# Side-chain requirements of a nanobody directed at an anti-sigma factor antagonist

The target is an anti-sigma factor antagonist from Bacteroidota, or possibly one domain of it. Its site consists of two helical stretches and their adjoining loops, where hydrophobic side chains lie among serines and charged residues. All structures and binding outcomes described here are computed, not measured.

Target sequence: MALVIKIKEVNNVVLIALNGNLDTNTAPDAETEINNLLDKGTKKIIINLENTKYVSSAGLRIFLATAKKMTAASGAVKLCCANDVVQEILDISGFSSILDVKPTEKEALEDI

Starting nanobody (VHH): EVQLVESGGGLVQAGGSLRLSCVASGILLGDGLLAWYRQPPGNERDWVATIIADDTVYADSVKGRFTVSRDNAKNTLYLQMNSLEPEDTATYYCWDLDYNIWGQGTLVTVSS

Folding the sequences together gives this model.
């Protein structure tokens, strides 16, 4: 249940990889890192879920909160690379209809 | 035993209203993600609405007519359904993401 957060920048887009489980124990760490990016004026974020094993309610709350904050700041956030488990969670929760989810990092980068 | 139990279904005329309840036992609903689904006769379950903390999202087909809410003091999720149409006829289920449990359903029949 550990989470390793890796951040890099490609052109004006910040890519944040959430490696591990995004749950009640780890969501605060992810939220802190995302809020730090927002405080620095980041306008384009891609959350890469390639190595995200699971997302709980606490994790989905972070995605929704980030999307709302980015919209308010006239920025954009996308999710990408969800595995079958995480993609099913996004689908069954209704979140894939309200969040911008792409199959690949390339596709997320192309139209952010 | 962890259980979700829906109630409040019944027969109603088109244009009418119903309020569905989903009572949890063995768990606390808290701020977790809860959703309403519906299964029309002979069809698959369709997403209706989601609540996570104080945030709500709705399927386009019910937006403006249905309201989801939660009362943590009563450990209960609600779905207020107004302006009902025959197409709303279905068995309605509540779902808790973090425990991955469904209720047994409550039947809503909307007549012309």
């Amino acid at each position: 249940m550990a989470l390793v957060i890796k951040i890099k920048e490609v052109n004006n887009v910040v890519l944040i990889a959430l490696n591990g489980n995004l749950d009640t124990n780890t969501a605060p760490d992810a939220e802190t890192e995302i809020n730090n990016l927002l405080d620095k004026g980041t306008k384009k974020i891609i959350i890469n879920l390639e190595n995200t094993k699971y997302v709980s309610s606490a994790g989905l709350r972070i995605f929704l909160a980030t999307a709302k904050k980015m919209t308010a700041a006239s920025g954009a956030v996308k999710l990408c690379c969800a595995n079958d488990v995480v993609q099913e969670i996004l689908d069954i929760s209704g979140f894939s209809s309200i969040l911008d989810v792409k199959p690949t990092e390339k596709e997320a980068l192309e139209d952010i | 035993e962890v259980q979700l139990v829906e109630s409040g279904g019944g027969l109603v005329q088109a244009g009418g209203s119903l309020r569905l309840s989903c009572v949890a036992s063995g768990i606390l609903l808290g701020d977790g993600l809860l959703a309403w689904y519906r299964q029309p006769p002979g069809n698959e379950r369709d997403w209706v609405a989601t609540i996570i903390a104080d945030d709500t999202v709705y399927a386009d087909s019910v937006k403006g007519r249905f309201t989801v809410s939660r009362d943590n003091a009563k450990n209960t999720l609600y779905l207020q359904m107004n302006s009902l149409e025959p197409e709303d006829t279905a068995t309605y289920y509540c779902w808790d993401l973090d425990y991955n449990i469904w209720g047994q359903g409550t039947l809503v029949t909307v007549s012309s």

Numbering is sequential along each chain rather than by an antibody scheme. All changes are to the binder, and each variant is compared with the template, the best design up to that point.

## 1. Positions 33 and 98

The variant p.Leu33Arg + p.Asp98Phe is expected to hurt binding greatly. In the template, Leu33 of CDR1 lies against target Leu60, Ser93 and Phe95 and hydrogen-bonds through its backbone to Ser57. Asp98 of CDR3 bonds to that same serine. The variant has no reliable binding geometry, perhaps because it puts charge on a hydrophobic patch while removing a hydrogen-bond acceptor.

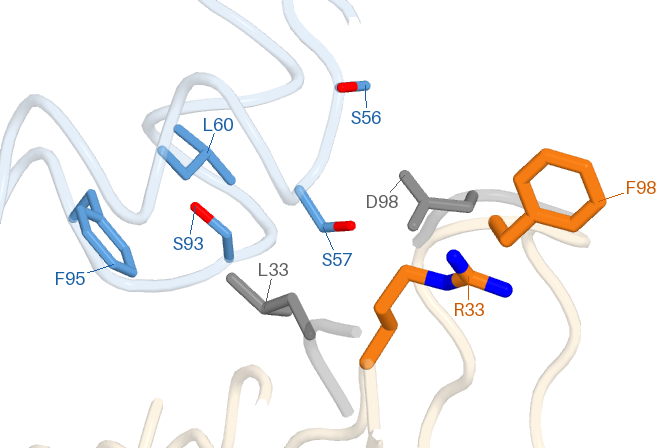
Close-up of p.Leu33Arg + p.Asp98Phe, with old side chains in gray, new ones in orange, and target residues including Ser57, Leu60 and Phe95 in blue. Here and below, any dashes link polar atoms that lie close in one sampled model; only those that persist from model to model count as bonds in the text.

## 2. Positions 33, 95 and 97

For p.Leu33Thr + p.Trp95His + p.Leu97Tyr, the predicted loss is large. Thr33 bonds to target Ser57 but abandons the leucine's packing. In CDR3, His95 keeps the tryptophan's contact with target Ile92 but not Ser93. Tyr97 reaches beyond target Ser57 and Ile89 to Ser56, Leu60, Ile92 and the Val55 backbone. Its wider reach apparently cannot offset the packing lost elsewhere.

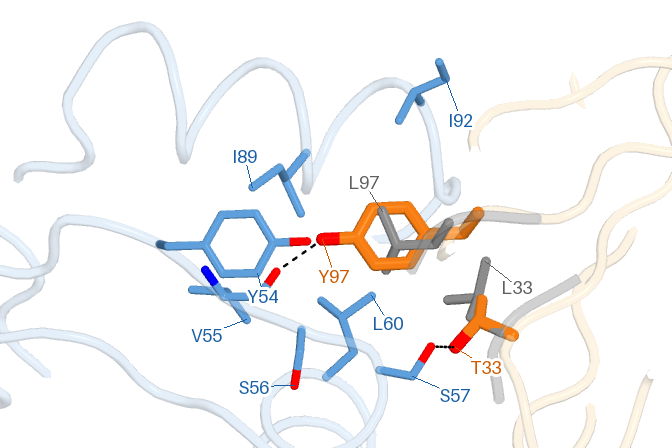
The changes p.Leu97Tyr and p.Leu33Thr near target Val55, Ser57, Leu60 and Ile89.

## 3. Position 50

The calculation disfavors p.Thr50Leu. Thr50 in CDR2 hydrogen-bonds to the backbone of target Ser93, whereas leucine, lacking a hydroxyl, rests against Phe95 instead. The polar link seems to be worth more than the hydrophobic contact that replaces it.

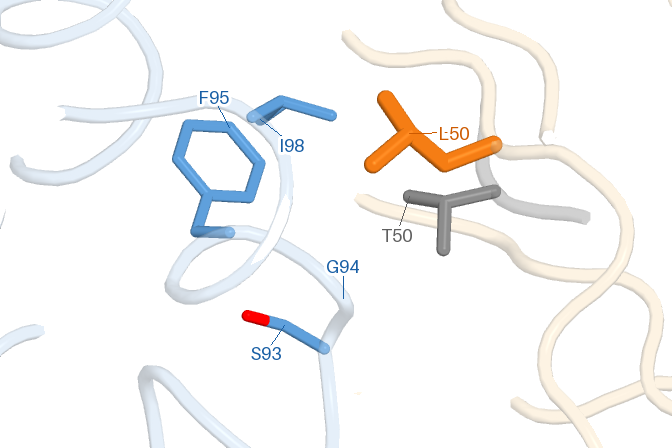
The change p.Thr50Leu beside target Ser93, Gly94 and Phe95.

## 4. Positions 33 and 52

A large predicted loss follows p.Leu33Phe + p.Ile52Val. Template Ile52, in CDR2, meets target Ser57, Leu60 and Arg61, sharing Leu60 with binder Leu33. The variant cannot be placed with confidence. Both replacements are hydrophobic, which suggests that shape matters here too, although their effects cannot be separated.

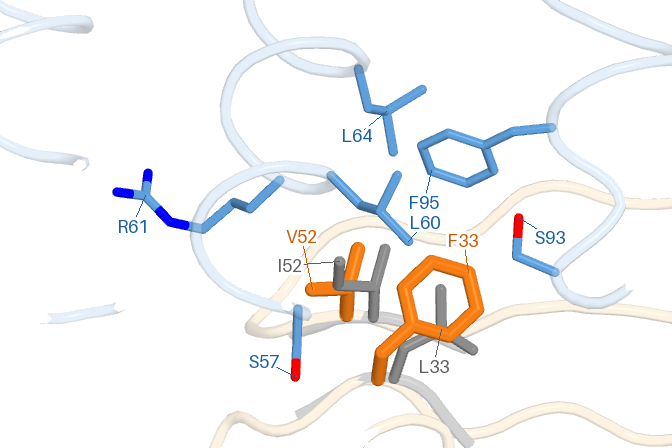
The changes p.Leu33Phe + p.Ile52Val near target Leu60, Arg61 and Phe95.

## 5. Position 53

The change p.Ala53Trp is predicted to be neutral. Alanine at this CDR2 position only grazes target Arg61, while tryptophan lies across Ser57, Ala58 and Arg61. The ring fits, but the added contact brings no evident benefit, and the template stays.

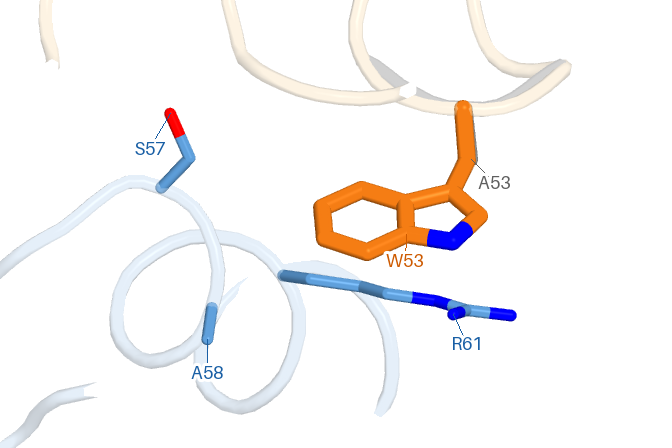
The change p.Ala53Trp beside target Ser57, Ala58 and Arg61.

## 6. Positions 31, 55 and 98

Together, p.Asp31Trp + p.Asp55Val + p.Asp98Ser are strongly disfavored by the calculation. The template's Asp31 (CDR1) and Asp55 (CDR2) form salt bridges with target Arg61 and Lys68, respectively. Both bridges disappear, as do the bonds from binder position 98 to target Ser57. Of the new residues, only Val55 holds a steady contact, with target Leu64. The combined loss of polar partners is a likely cause.

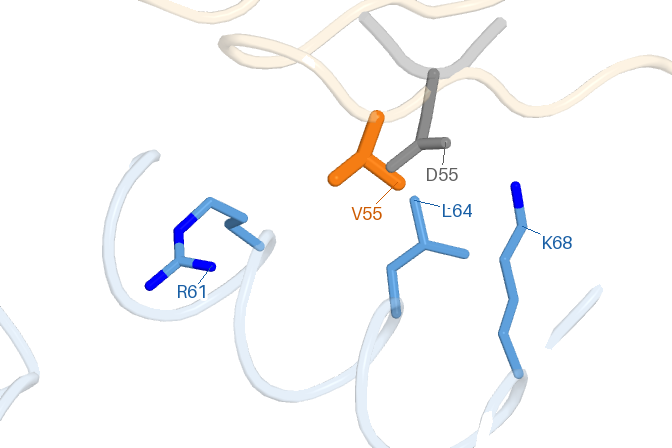
The change p.Asp55Val near target Arg61, Leu64 and Lys68.

## 7. Position 33

On its own, p.Leu33Arg is expected to hurt. Arginine touches target Ser57 but loses the backbone bond to it and the packing on Leu60, Ser93 and Phe95. New framework contacts do not compensate, so this patch seems to prefer a nonpolar partner. The loss is milder than in variant 1, implying that p.Asp98Phe adds harm there.

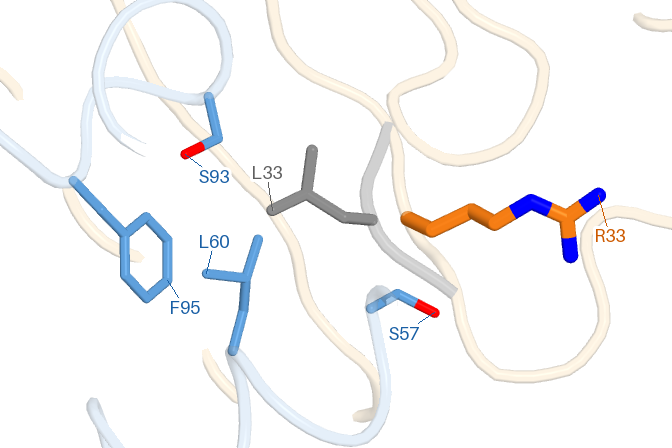
The change p.Leu33Arg among target Ser57, Leu60, Ser93 and Phe95.

## 8. Positions 31, 52 and 97

The combination p.Asp31Asn + p.Ile52Leu + p.Leu97Asp gives a large predicted loss, and no dependable complex emerges. It removes the charge paired with target Arg61, reshapes the side chain against Leu60, and introduces a carboxylate where leucine meets Ile89. Any of these could be responsible.

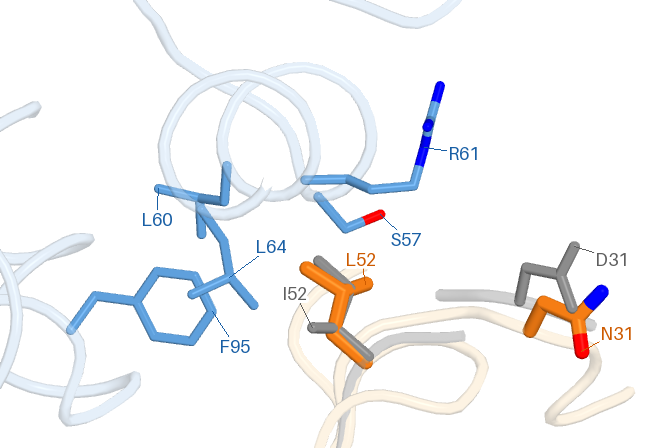
The changes p.Ile52Leu and p.Asp31Asn near target Leu60, Arg61 and Leu64.

## 9. Positions 53, 57 and 99

The calculation favors p.Ala53Gly + p.Val57Phe + p.Tyr99His. In CDR2, Val57 touches target Ile98, and the larger Phe57 reaches Leu64 as well. Gly53 remains marginal to target Arg61, and neither residue at CDR3 position 99 engages the target steadily. Broader hydrophobic coverage by Phe57 is a plausible explanation, though it is not isolated. This variant becomes the template.

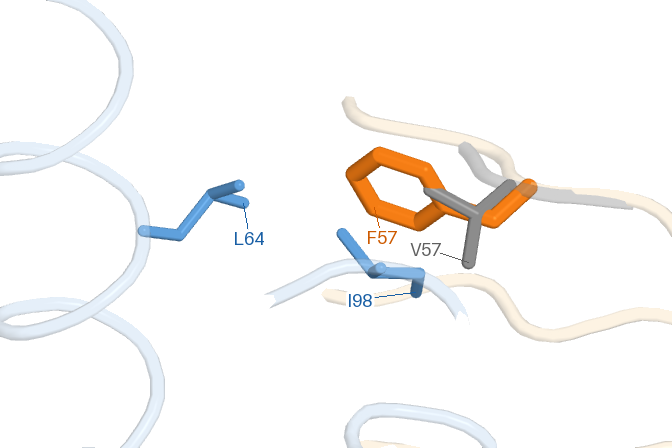
The change p.Val57Phe beside target Leu64 and Ile98.

## 10. Positions 33 and 52

With p.Leu33Ser + p.Ile52Tyr, predicted binding suffers a large loss. In the template, both positions touch target Phe95, and Ile52 also covers Ser57, Leu60 and Arg61. The variant's placement is uncertain. Serine may leave a gap, and tyrosine may be too bulky for the isoleucine's space.

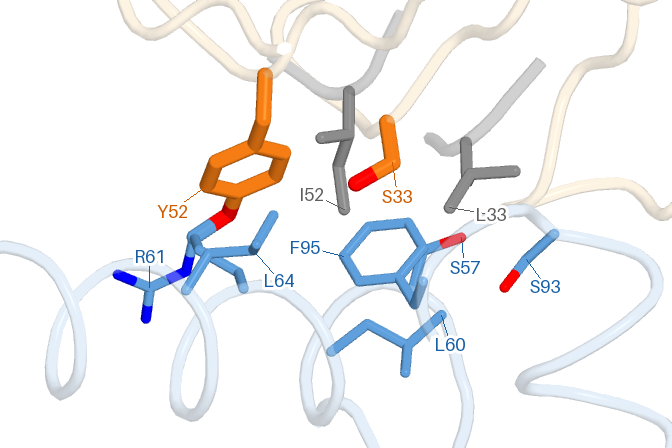
The changes p.Ile52Tyr and p.Leu33Ser near target Ser57, Leu60 and Phe95.

## 11. Positions 31, 32 and 97

The variant p.Asp31Gln + p.Gly32Gln + p.Leu97His is expected to hurt. Gln31 still touches target Arg61 but cannot form a salt bridge, and Gln32, like glycine, only brushes Ser57. His97 keeps target Ile89 and adds Tyr54, Ser56 and a bond to the Val55 backbone. Meanwhile, binder Leu33 loses target Phe95, and framework Tyr37 and Trp102 give up links to Ile92. These losses may outweigh the additions.

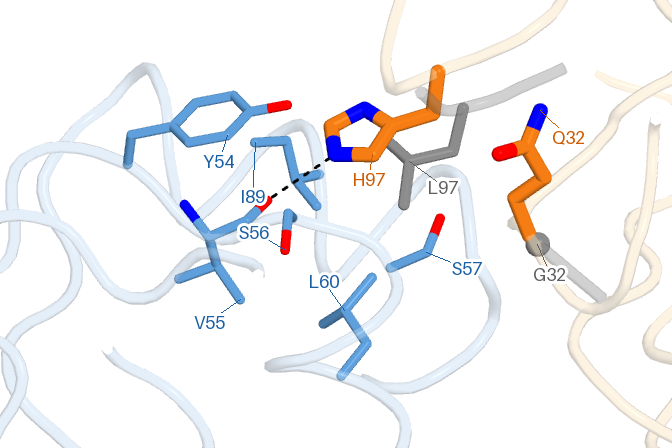
The changes p.Leu97His and p.Gly32Gln near target Tyr54, Val55, Ser57 and Ile89.

## 12. Positions 53 and 54

A predicted gain accompanies p.Gly53Trp + p.Asp54Ser. Where glycine hardly reaches target Arg61, Trp53 packs against Leu60, Arg61 and Phe95. Binder position 54 has no steady contact before or after. The nanobody also shifts: framework Tyr37 leaves target Ile92 to hydrogen-bond with Glu88, Trp47 moves onto Ile92, and Leu33 releases Phe95.

Tryptophan is neutral in variant 5, where it misses target Leu60 and Phe95, so its value probably depends on the surrounding residues and the orientation. Both changes enter the template.

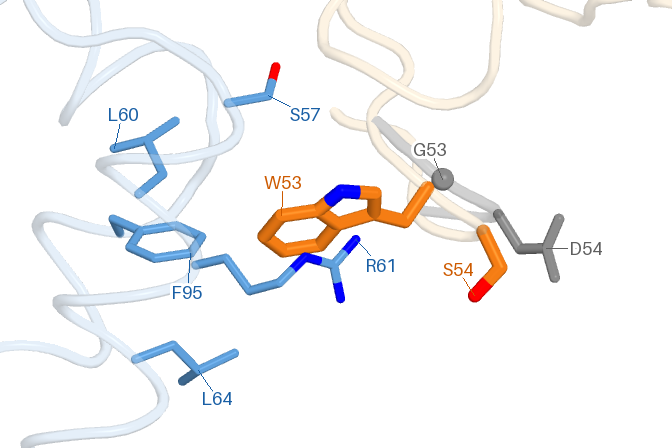
The changes p.Gly53Trp + p.Asp54Ser near target Leu60, Arg61 and Phe95, with the old binder superposed on the new pose.

## 13. Position 57

The change p.Phe57Tyr is disfavored by the calculation. Phe57 now sits against target Ser93 and Gly94, whereas Tyr57 contacts Leu64, Phe95 and Ile98. The binder slips toward its earlier arrangement, with Tyr37 returning from target Glu88 to Ile92. The added hydroxyl may be hard to accommodate in the template's orientation.

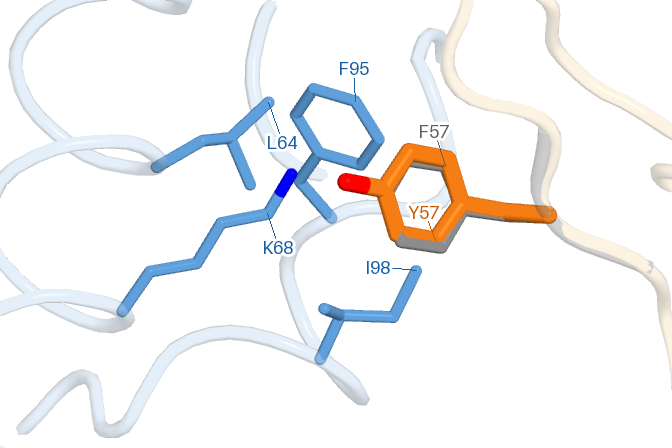
The change p.Phe57Tyr near target Leu64, Phe95 and Ile98, with the old binder superposed on the new pose.

## 14. Positions 50 and 53

The pair p.Thr50Ile + p.Trp53Leu is expected to hurt severely, leaving no trustworthy model of the complex. Isoleucine cannot supply the bond that Thr50 now makes to the backbone of target Ile92. Leucine offers less surface than tryptophan to target Leu60, Arg61 and Phe95. Both deficits may contribute.

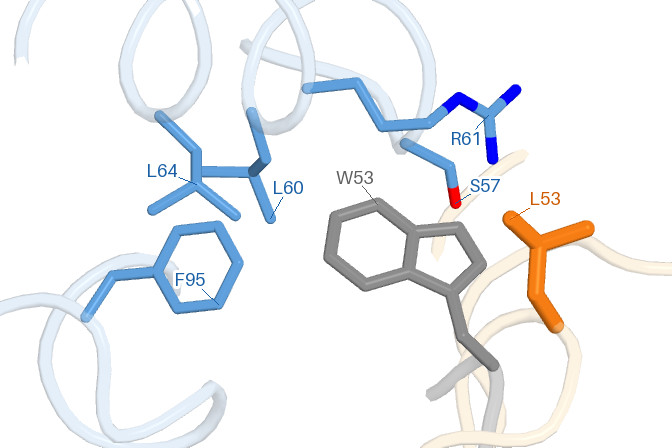
The change p.Trp53Leu near target Leu60, Arg61 and Phe95.

## 15. Position 53

Taken alone, p.Trp53Ala yields a predicted loss. Alanine gives up target Leu60 and Phe95 and scarcely reaches Arg61. The binder shifts, with Tyr37 losing target Glu88 and Trp47 losing Ile92, which undoes the framework contacts gained in variant 12. In this background, the tryptophan appears to hold the favored orientation in place.

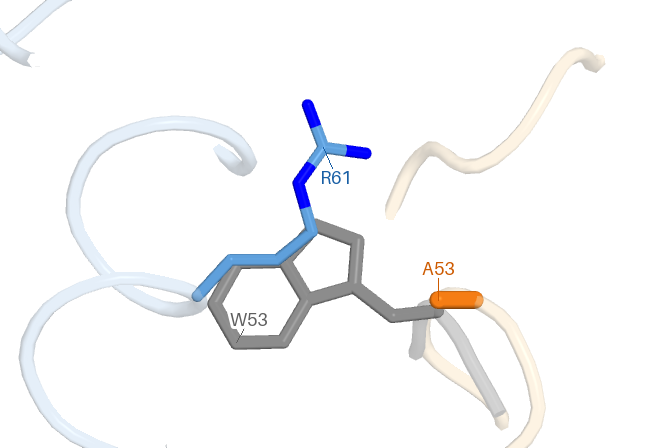
The change p.Trp53Ala beside target Arg61, with the old binder superposed on the new pose.

## 16. Position 55

The change p.Asp55Lys is expected to help. In this template, Asp55 no longer pairs with target Lys68, and the lysine likewise has no steady partner. The contacts therefore do not explain the gain, though a longer-range effect of reversing the charge is possible. Lys55 is carried forward.

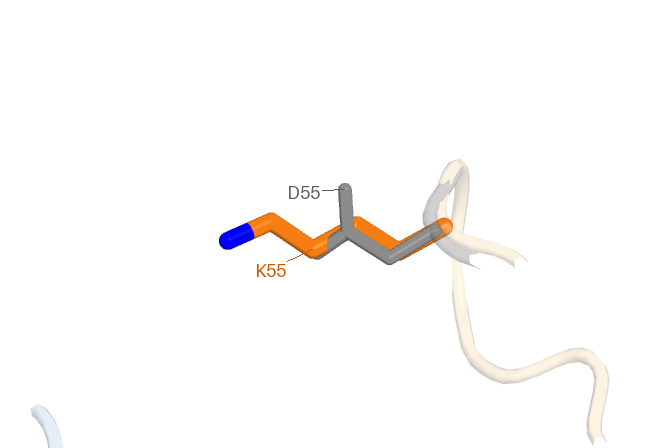
The change p.Asp55Lys, with no target residue close enough to be drawn.

## 17. Positions 32, 97 and 98

The calculation strongly disfavors p.Gly32Pro + p.Leu97Ile + p.Asp98Tyr and finds no convincing placement. In the template, Leu97 packs against target Tyr54, Ser56 and Ile89 and bonds through its backbone to Tyr54, while Asp98 holds Ser57. Tyrosine removes that carboxylate, isoleucine branches nearer the backbone, and proline may constrain CDR1. Their individual effects are unresolved.

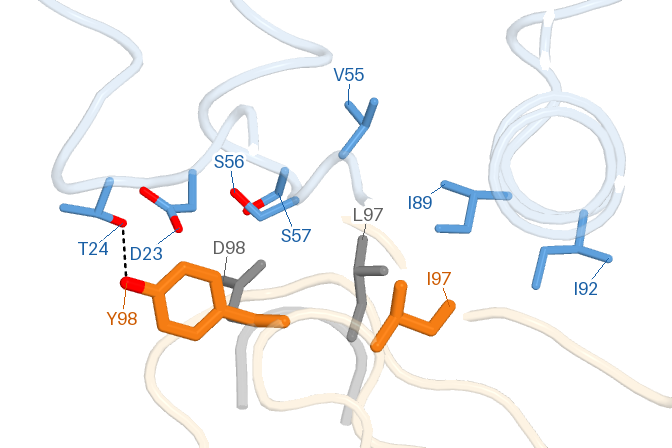
The changes p.Leu97Ile and p.Asp98Tyr near target Val55, Ser56, Ser57 and Ile89.

## 18. Positions 57 and 96

Predicted binding is essentially unchanged by p.Phe57Leu + p.Asp96Glu. Leu57 keeps the contacts with target Ser93 and Gly94, suggesting that a ring is not essential. In CDR3, Glu96 loses the aspartate's faint touch on target Tyr54. Binder Trp95 also leaves that tyrosine, while Asp31 bridges to target Arg61 and Lys55 bonds to the Ser93 backbone. These exchanges appear to balance, and the template stays.

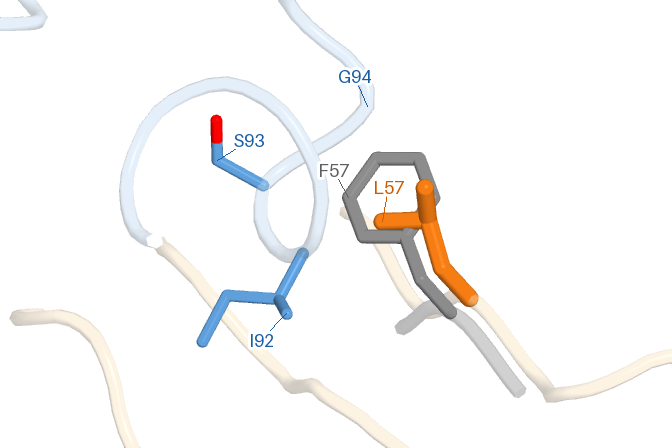
The change p.Phe57Leu beside target Ile92, Ser93 and Gly94.

## The resulting design

The best design is variant 16, which differs from the start by p.Ala53Trp + p.Asp54Ser + p.Asp55Lys + p.Val57Phe + p.Tyr99His. Its predicted binding is far better than that of the starting nanobody, and its interface is modelled with confidence.

Final sequence: EVQLVESGGGLVQAGGSLRLSCVASGILLGDGLLAWYRQPPGNERDWVATIIWSKTFYADSVKGRFTVSRDNAKNTLYLQMNSLEPEDTATYYCWDLDHNIWGQGTLVTVSS

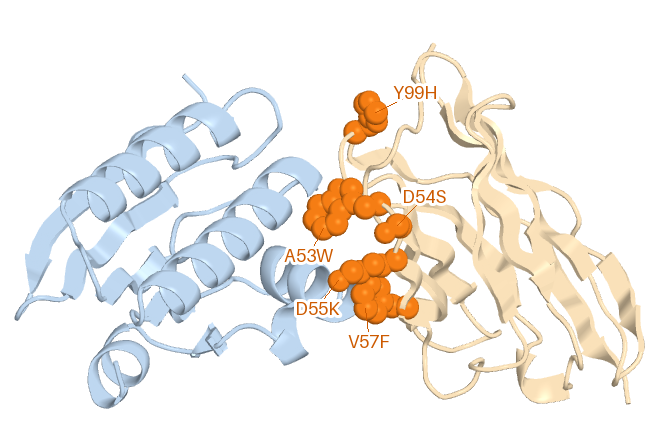
The whole final complex, with the target in pale blue, the binder in pale orange, and side chains that differ from the start as orange spheres.

## What the target asks of a binder

The predictions favor hydrophobic packing held in place by hydrogen bonds. A large aromatic at binder position 53 covers target Leu60, Arg61 and Phe95, provided the rest of the binder orients it there. Leu33 lies against target Ile92 and Ser93, and position 57 suits a nonpolar residue, phenylalanine or apparently leucine, against Ser93 and Gly94. Binder Trp47 and Trp95 flank target Ile92, and Leu97 meets Tyr54, Ser56 and Ile89.

Among the polar links, the calculation favors a small hydroxyl side chain at binder position 50 for the target backbone, and seemingly a carboxylate at 98 for Ser57. Binder Tyr37 bonds to target Glu88 and Asn100 to Tyr54, although neither is varied. Lysine is preferred to aspartate at binder position 55 for reasons that remain unclear.

The predictions argue against arginine at binder position 33, leucine at 50 and, in the later orientation, alanine at 53 or tyrosine at 57. Every variant that replaces Asp31, Ile52, Trp95, Leu97 or Asp98 is also disfavored, but always with other changes present, so the case for keeping each is less direct.